Redesigning a minibinder against a Bacillaceae guanylate cyclase domain-containing protein

Our target is a guanylate cyclase domain-containing protein from Bacillaceae.

Target sequence: MENPISIFIMDVTGSSTDGKVGQELESYLKEIVYMVRSWSEEVVNIKISHRQGDELILISENYSTAYTIAFYLSRIWKFSEHKPYFGLTFGNINKRVKDIEIETWIHPLVKQARTANNELKHLKEDRKQFKFKLDISNQNKHLPSPSSPEVNHYLSTVESLINTLLENQHILFTKQTELQELIADLYLIFMQQKKIAVFLNKTGATISSHINRGYGKEIIKNFNRINEALNSIQMSIFQSTLQQNQTKYQKQLEENIRVYVNNHIDSLFSNRKF

Starting minibinder: GKDDDSDKEEKFHKNAFKLAFKIFKDIDKFASGGDNKESKKIFKKNEKKALKAIIKLLKVLLKLRS

All structures here are modeled, and every effect on binding is a prediction drawn from those models, not a measurement.

We begin with I42->T in the binder's second helix, and predicted binding is essentially unchanged. Isoleucine packs against the target's I171, and so does threonine. Both branch close to the backbone, which may be why the smaller, more polar residue can stand in. The starting design remains the incumbent, the best so far and the one we mutate next.

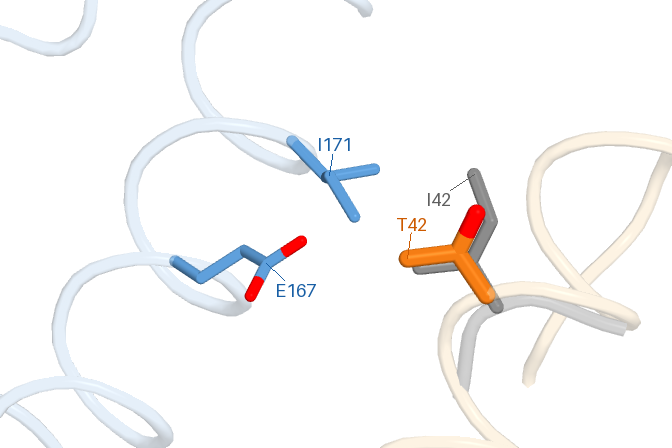
I42->T beside the target's E167 and I171, with the old side chain in gray, the new one in orange and target residues in blue. Here and below, any dashes link polar atoms that lie close in one sampled model; the description keeps to bonds found in a majority of the models.

Next comes L19->Y, in the first helix, which is expected to reduce affinity. Leucine rests on the target's A229, whereas tyrosine meets E228 and S232 and loses that alanine. A plausible reading is that a large, flat ring cannot settle over this small hydrophobic spot as an aliphatic side chain can. We keep leucine.

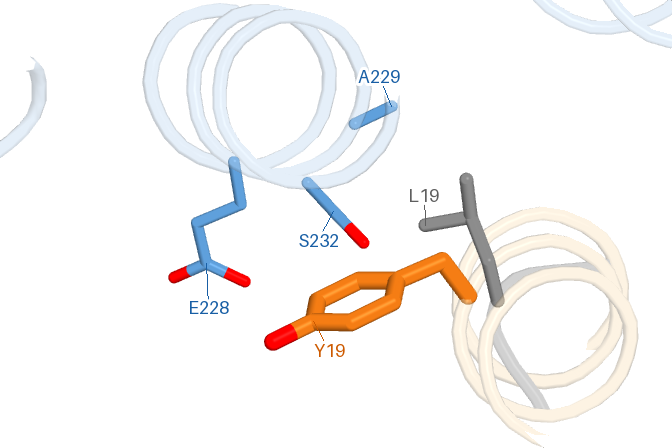
L19->Y with the target's E228, A229 and S232.

With S39->N, in the second helix, predicted binding stays about level. Serine only grazes the target's I171 and K175, while the longer asparagine leans on K175. Touching a flexible lysine at the fringe of the interface seems to be worth little, and the incumbent stands.

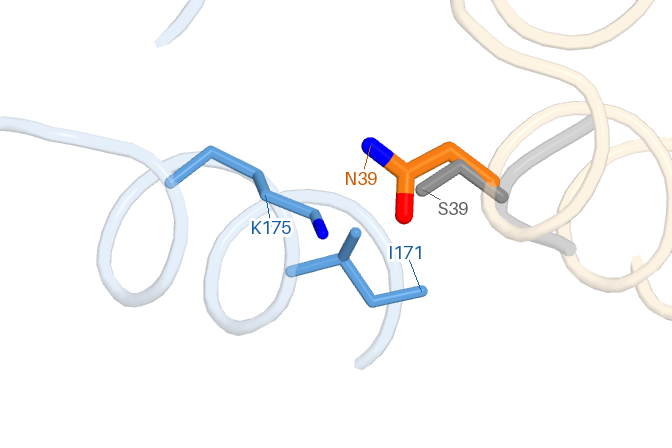
S39->N near the target's I171 and K175.

E9->Y, early in the first helix, has no appreciable effect on expected affinity. Glutamate packs on P144 and hydrogen-bonds to S145 in a target loop. Tyrosine gives up both and lies against the target's V151, while elsewhere the binder's L57 loses touch with the target's T157. The gains and losses may simply cancel, and we stay with glutamate.

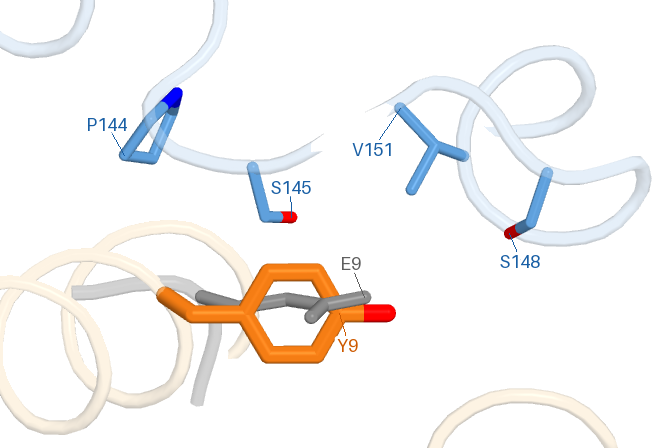
E9->Y among the target's P144, S145, S148 and V151.

Now take K22->R, also in the first helix. Predicted binding is much the same. Either residue forms a salt bridge with the target's E228 and packs along its R225, despite sharing that arginine's positive charge. The swap preserves both the attraction and the possible repulsion, and it is not carried forward.

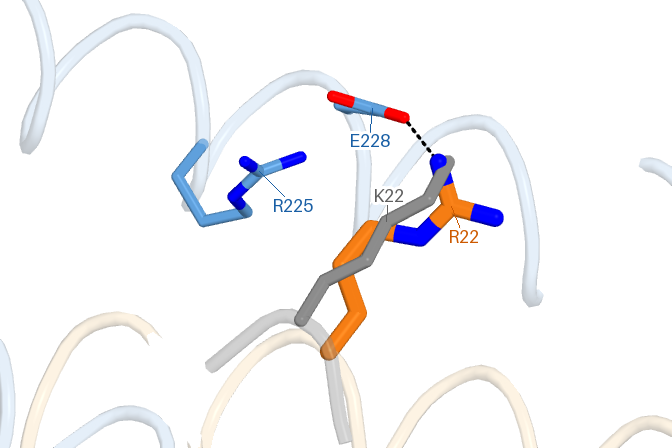
K22->R with the target's R225 and E228.

The next design carries K8->R/F30->Q/K56->V, and predicted binding is stronger. In the first helix, position 8 stays peripheral: lysine brushes the target's P144 and Q239, and arginine brushes P144 and I237. F30 packs on the target's N168 and L172, whereas glutamine keeps the N168 packing and hydrogen-bonds to N168 and N222. An amide, able to both donate and accept hydrogen bonds, is a natural partner for asparagines. In the second helix, K56 hardly reaches the target's T157, while valine packs on H153. The new hydrogen bonds are a tempting explanation, but the mutations arrive together, so none can claim the credit. All three enter the new incumbent.

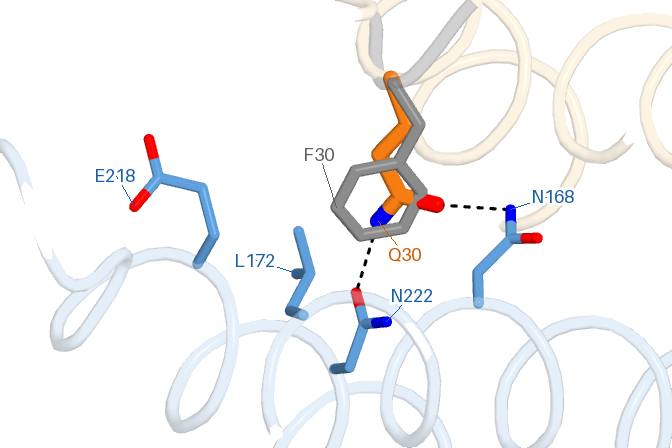
F30->Q with the target's N168, L172, E218 and N222.

On that background, K49->R in the second helix leaves expected affinity about where it was. Arginine retains lysine's salt bridge to the target's E167 and adds a hydrogen bond to T164. An exposed hydrogen bond competes with water, which may explain why it adds so little. Lysine stays.

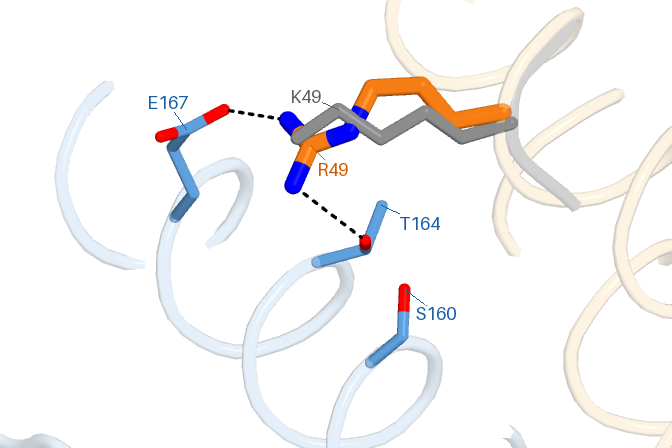
K49->R near the target's S160, T164 and E167.

For L19->M/Q30->S/V56->G, predicted binding is weaker. Methionine keeps leucine's contact with the target's A229 and extends to E228 and S232. Serine still touches the target's N168 but lacks glutamine's hydrogen bonds to N168 and N222. Glycine all but abandons the target's H153, and it tends to destabilize helices. Elsewhere, the binder's D26 gains packing on the target's R225, and its F12 slips off P144. The losses at 30 and 56 are plausible causes, though we cannot separate them from the effect of methionine. The incumbent is retained.

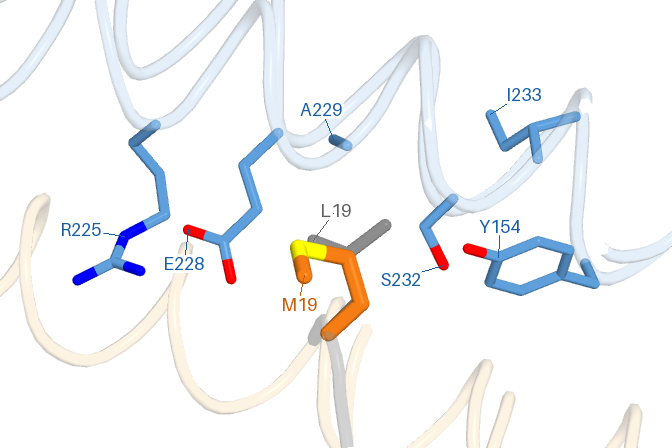
L19->M with the target's Y154, R225, E228, A229, S232 and I233.

F12->L/A20->R/K22->E, all in the first helix, is expected to reduce affinity sharply. The model finds no reliable bound arrangement, so we can reason only from the old contacts. F12 nestles among the target's L143, P144, Y154 and S236, a space leucine might fill less well. A20 just touches the target's L161, so arginine would bring bulk and charge to a hydrophobic neighbor. Glutamate at 22 would face the target's E228 with a like charge, although R225 could offer some compensation. Any of these might contribute, and none is kept.

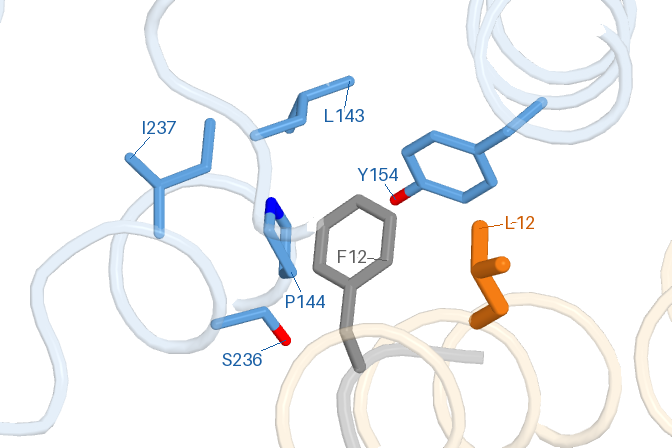
F12->L, laid onto the incumbent's pose, with the target's L143, P144, Y154, S236 and I237.

Then we have A50->Y in the second helix, for which predicted binding is far weaker. Alanine makes only glancing contact with the target's L161, and the tyrosine variant has no dependable pose. There may be no room for a ring here, either against the target or between the binder's own helices. A light contact need not mean empty space. We hold on to alanine.

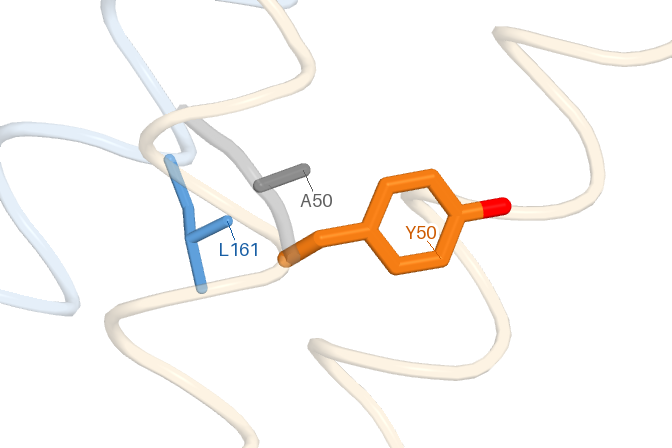
A50->Y, laid onto the incumbent's pose, beside the target's L161.

Q30->R is expected to reduce affinity greatly. Glutamine packs on the target's N168 and hydrogen-bonds to N168 and N222, but with arginine the complex cannot be placed with confidence. Since the uncharged phenylalanine, glutamine and serine all give defined contacts here, a long, positively charged side chain may be what this site resists. The incumbent keeps its glutamine.

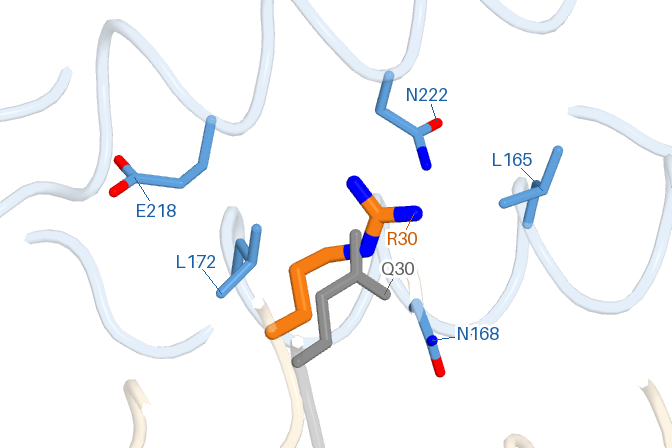
Q30->R with the target's L165, N168, L172, E218 and N222.

Turning to K22->L/K45->L/K63->R, we find that predicted binding is weaker. Leucine at 22 still packs on the target's R225 and removes the like-charge pairing, but it forfeits the salt bridge to E228. In the second helix, K45 skims the target's E167, and leucine there finds no lasting partner. Arginine at 63 keeps lysine's salt bridge to the target's E150 but not its packing. Losing positive charge near the target's glutamates could be the cost, though no single mutation is isolated. We set this design aside.

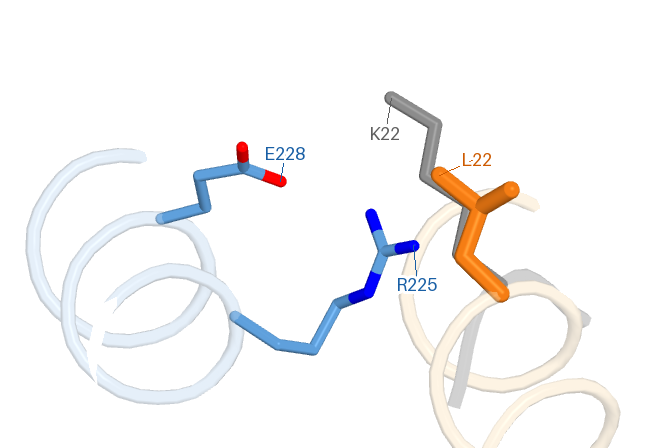
K22->L beside the target's R225 and E228.

With D26->T, in the first helix, expected affinity hardly moves. Aspartate forms salt bridges with the target's K221 and R225. Threonine instead hydrogen-bonds to R225 and packs on the target's L165, while the binder's Q30 loses its packing on N168. The salt bridges appear replaceable, perhaps because threonine offers both a hydroxyl for the arginine and a methyl for the leucine. Aspartate remains in the incumbent.

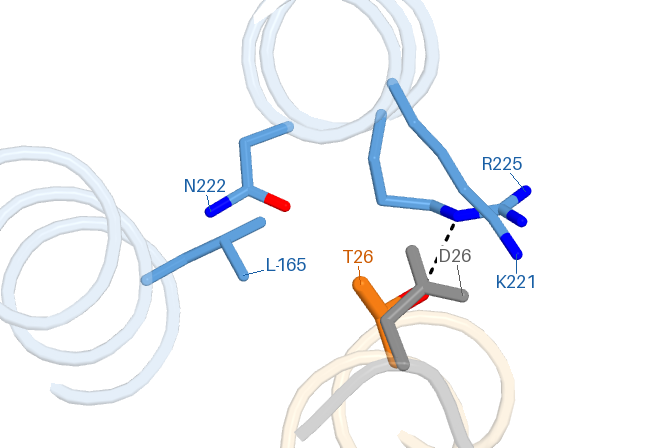
D26->T with the target's L165, K221, N222 and R225.

A53->Q, in the second helix, is expected to enhance affinity. Alanine contacts only the target's L161. Glutamine keeps that contact, spreads onto T157 and S160, and hydrogen-bonds to T157. It seems well matched to this mixed surface, with methylene groups for packing and an amide for a hydroxyl partner. Elsewhere, the binder's F43 picks up the target's L172, and the packing of its E9 shifts from P144 to S145. This design becomes the incumbent.

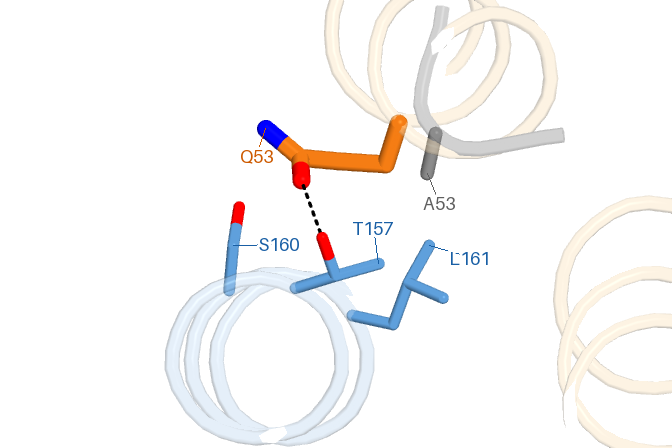
A53->Q with the target's T157, S160 and L161.

Back in the first helix, L19->I gives stronger predicted binding. Leucine packs on the target's A229, and isoleucine covers E228 and S232 as well. Methionine reached the same residues in a design predicted to bind more weakly, but other mutations cloud that comparison. Tyrosine reached E228 and S232 while losing A229. The likely advantage, then, is a compact side chain that widens the contact without leaving the alanine. We carry isoleucine forward.

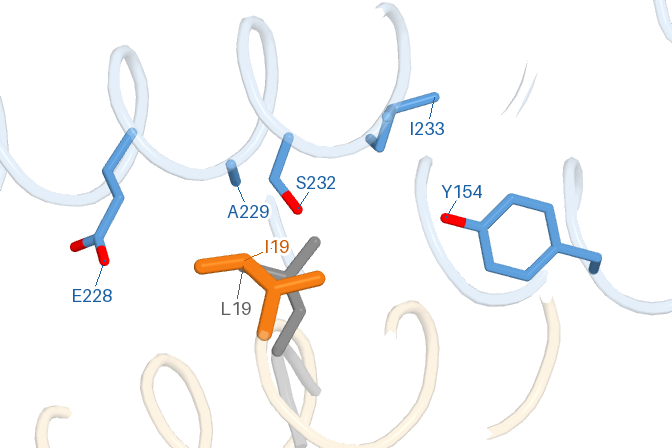
L19->I with the target's Y154, E228, A229, S232 and I233.

That makes the best design overall K8->R/L19->I/F30->Q/A53->Q/K56->V. Its predicted binding is far stronger than that of the starting minibinder, and its interface is modeled with confidence.

Final minibinder: GKDDDSDREEKFHKNAFKIAFKIFKDIDKQASGGDNKESKKIFKKNEKKALKQIIVLLKVLLKLRS

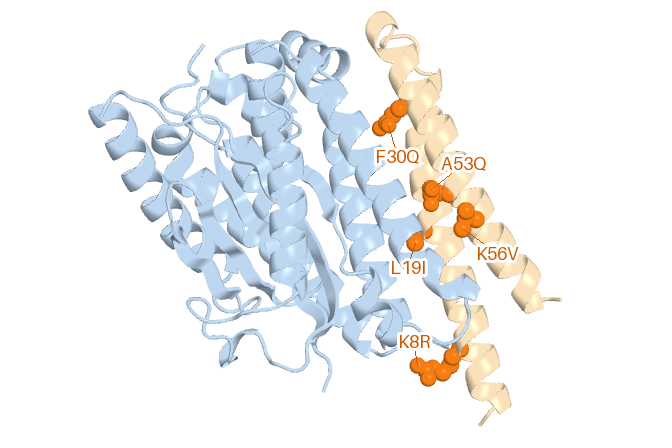
The final complex, with the target in pale blue, the binder in pale orange and the side chains that differ from the start as orange spheres.

So what does this target want? The predictions favor a hydrophobic stripe along the binder's first helix. F12 sits against the target's L143, P144 and Y154, with A16 also on Y154. Isoleucine at 19 covers the target's A229, and I23 and I27 lie along its L161, T164 and L165. From the second helix, the binder's I42 and F43 meet the target's I171, and L57 meets T157. Of these binder positions, only 19 and 42 are tested alone, so the case for the others rests mainly on modeled contacts.

Where the target presents polar groups, the predictions favor neutral amides on the binder. The clearest case is Q53, facing the target's T157 and S160. Q30 pairs with the target's N168 and N222, though its benefit is seen only alongside other mutations, and the binder's N46 also hydrogen-bonds to N168. Around the edges, the models support keeping positive residues at binder positions 22 and 63, opposite the target's E228 and E150. Positions 9, 26, 39, 42 and 49 each tolerate the substitution tried, with no clear gain.

The predictions argue against tyrosine at binder position 19 and, more strongly, against tyrosine at 50 or arginine at 30. With less certainty, they discourage shrinking 12, 30 or 56, enlarging 20, or removing the positive charge at 22. They favor side chains sized to the surface they face, with a polar tip where the target offers a partner.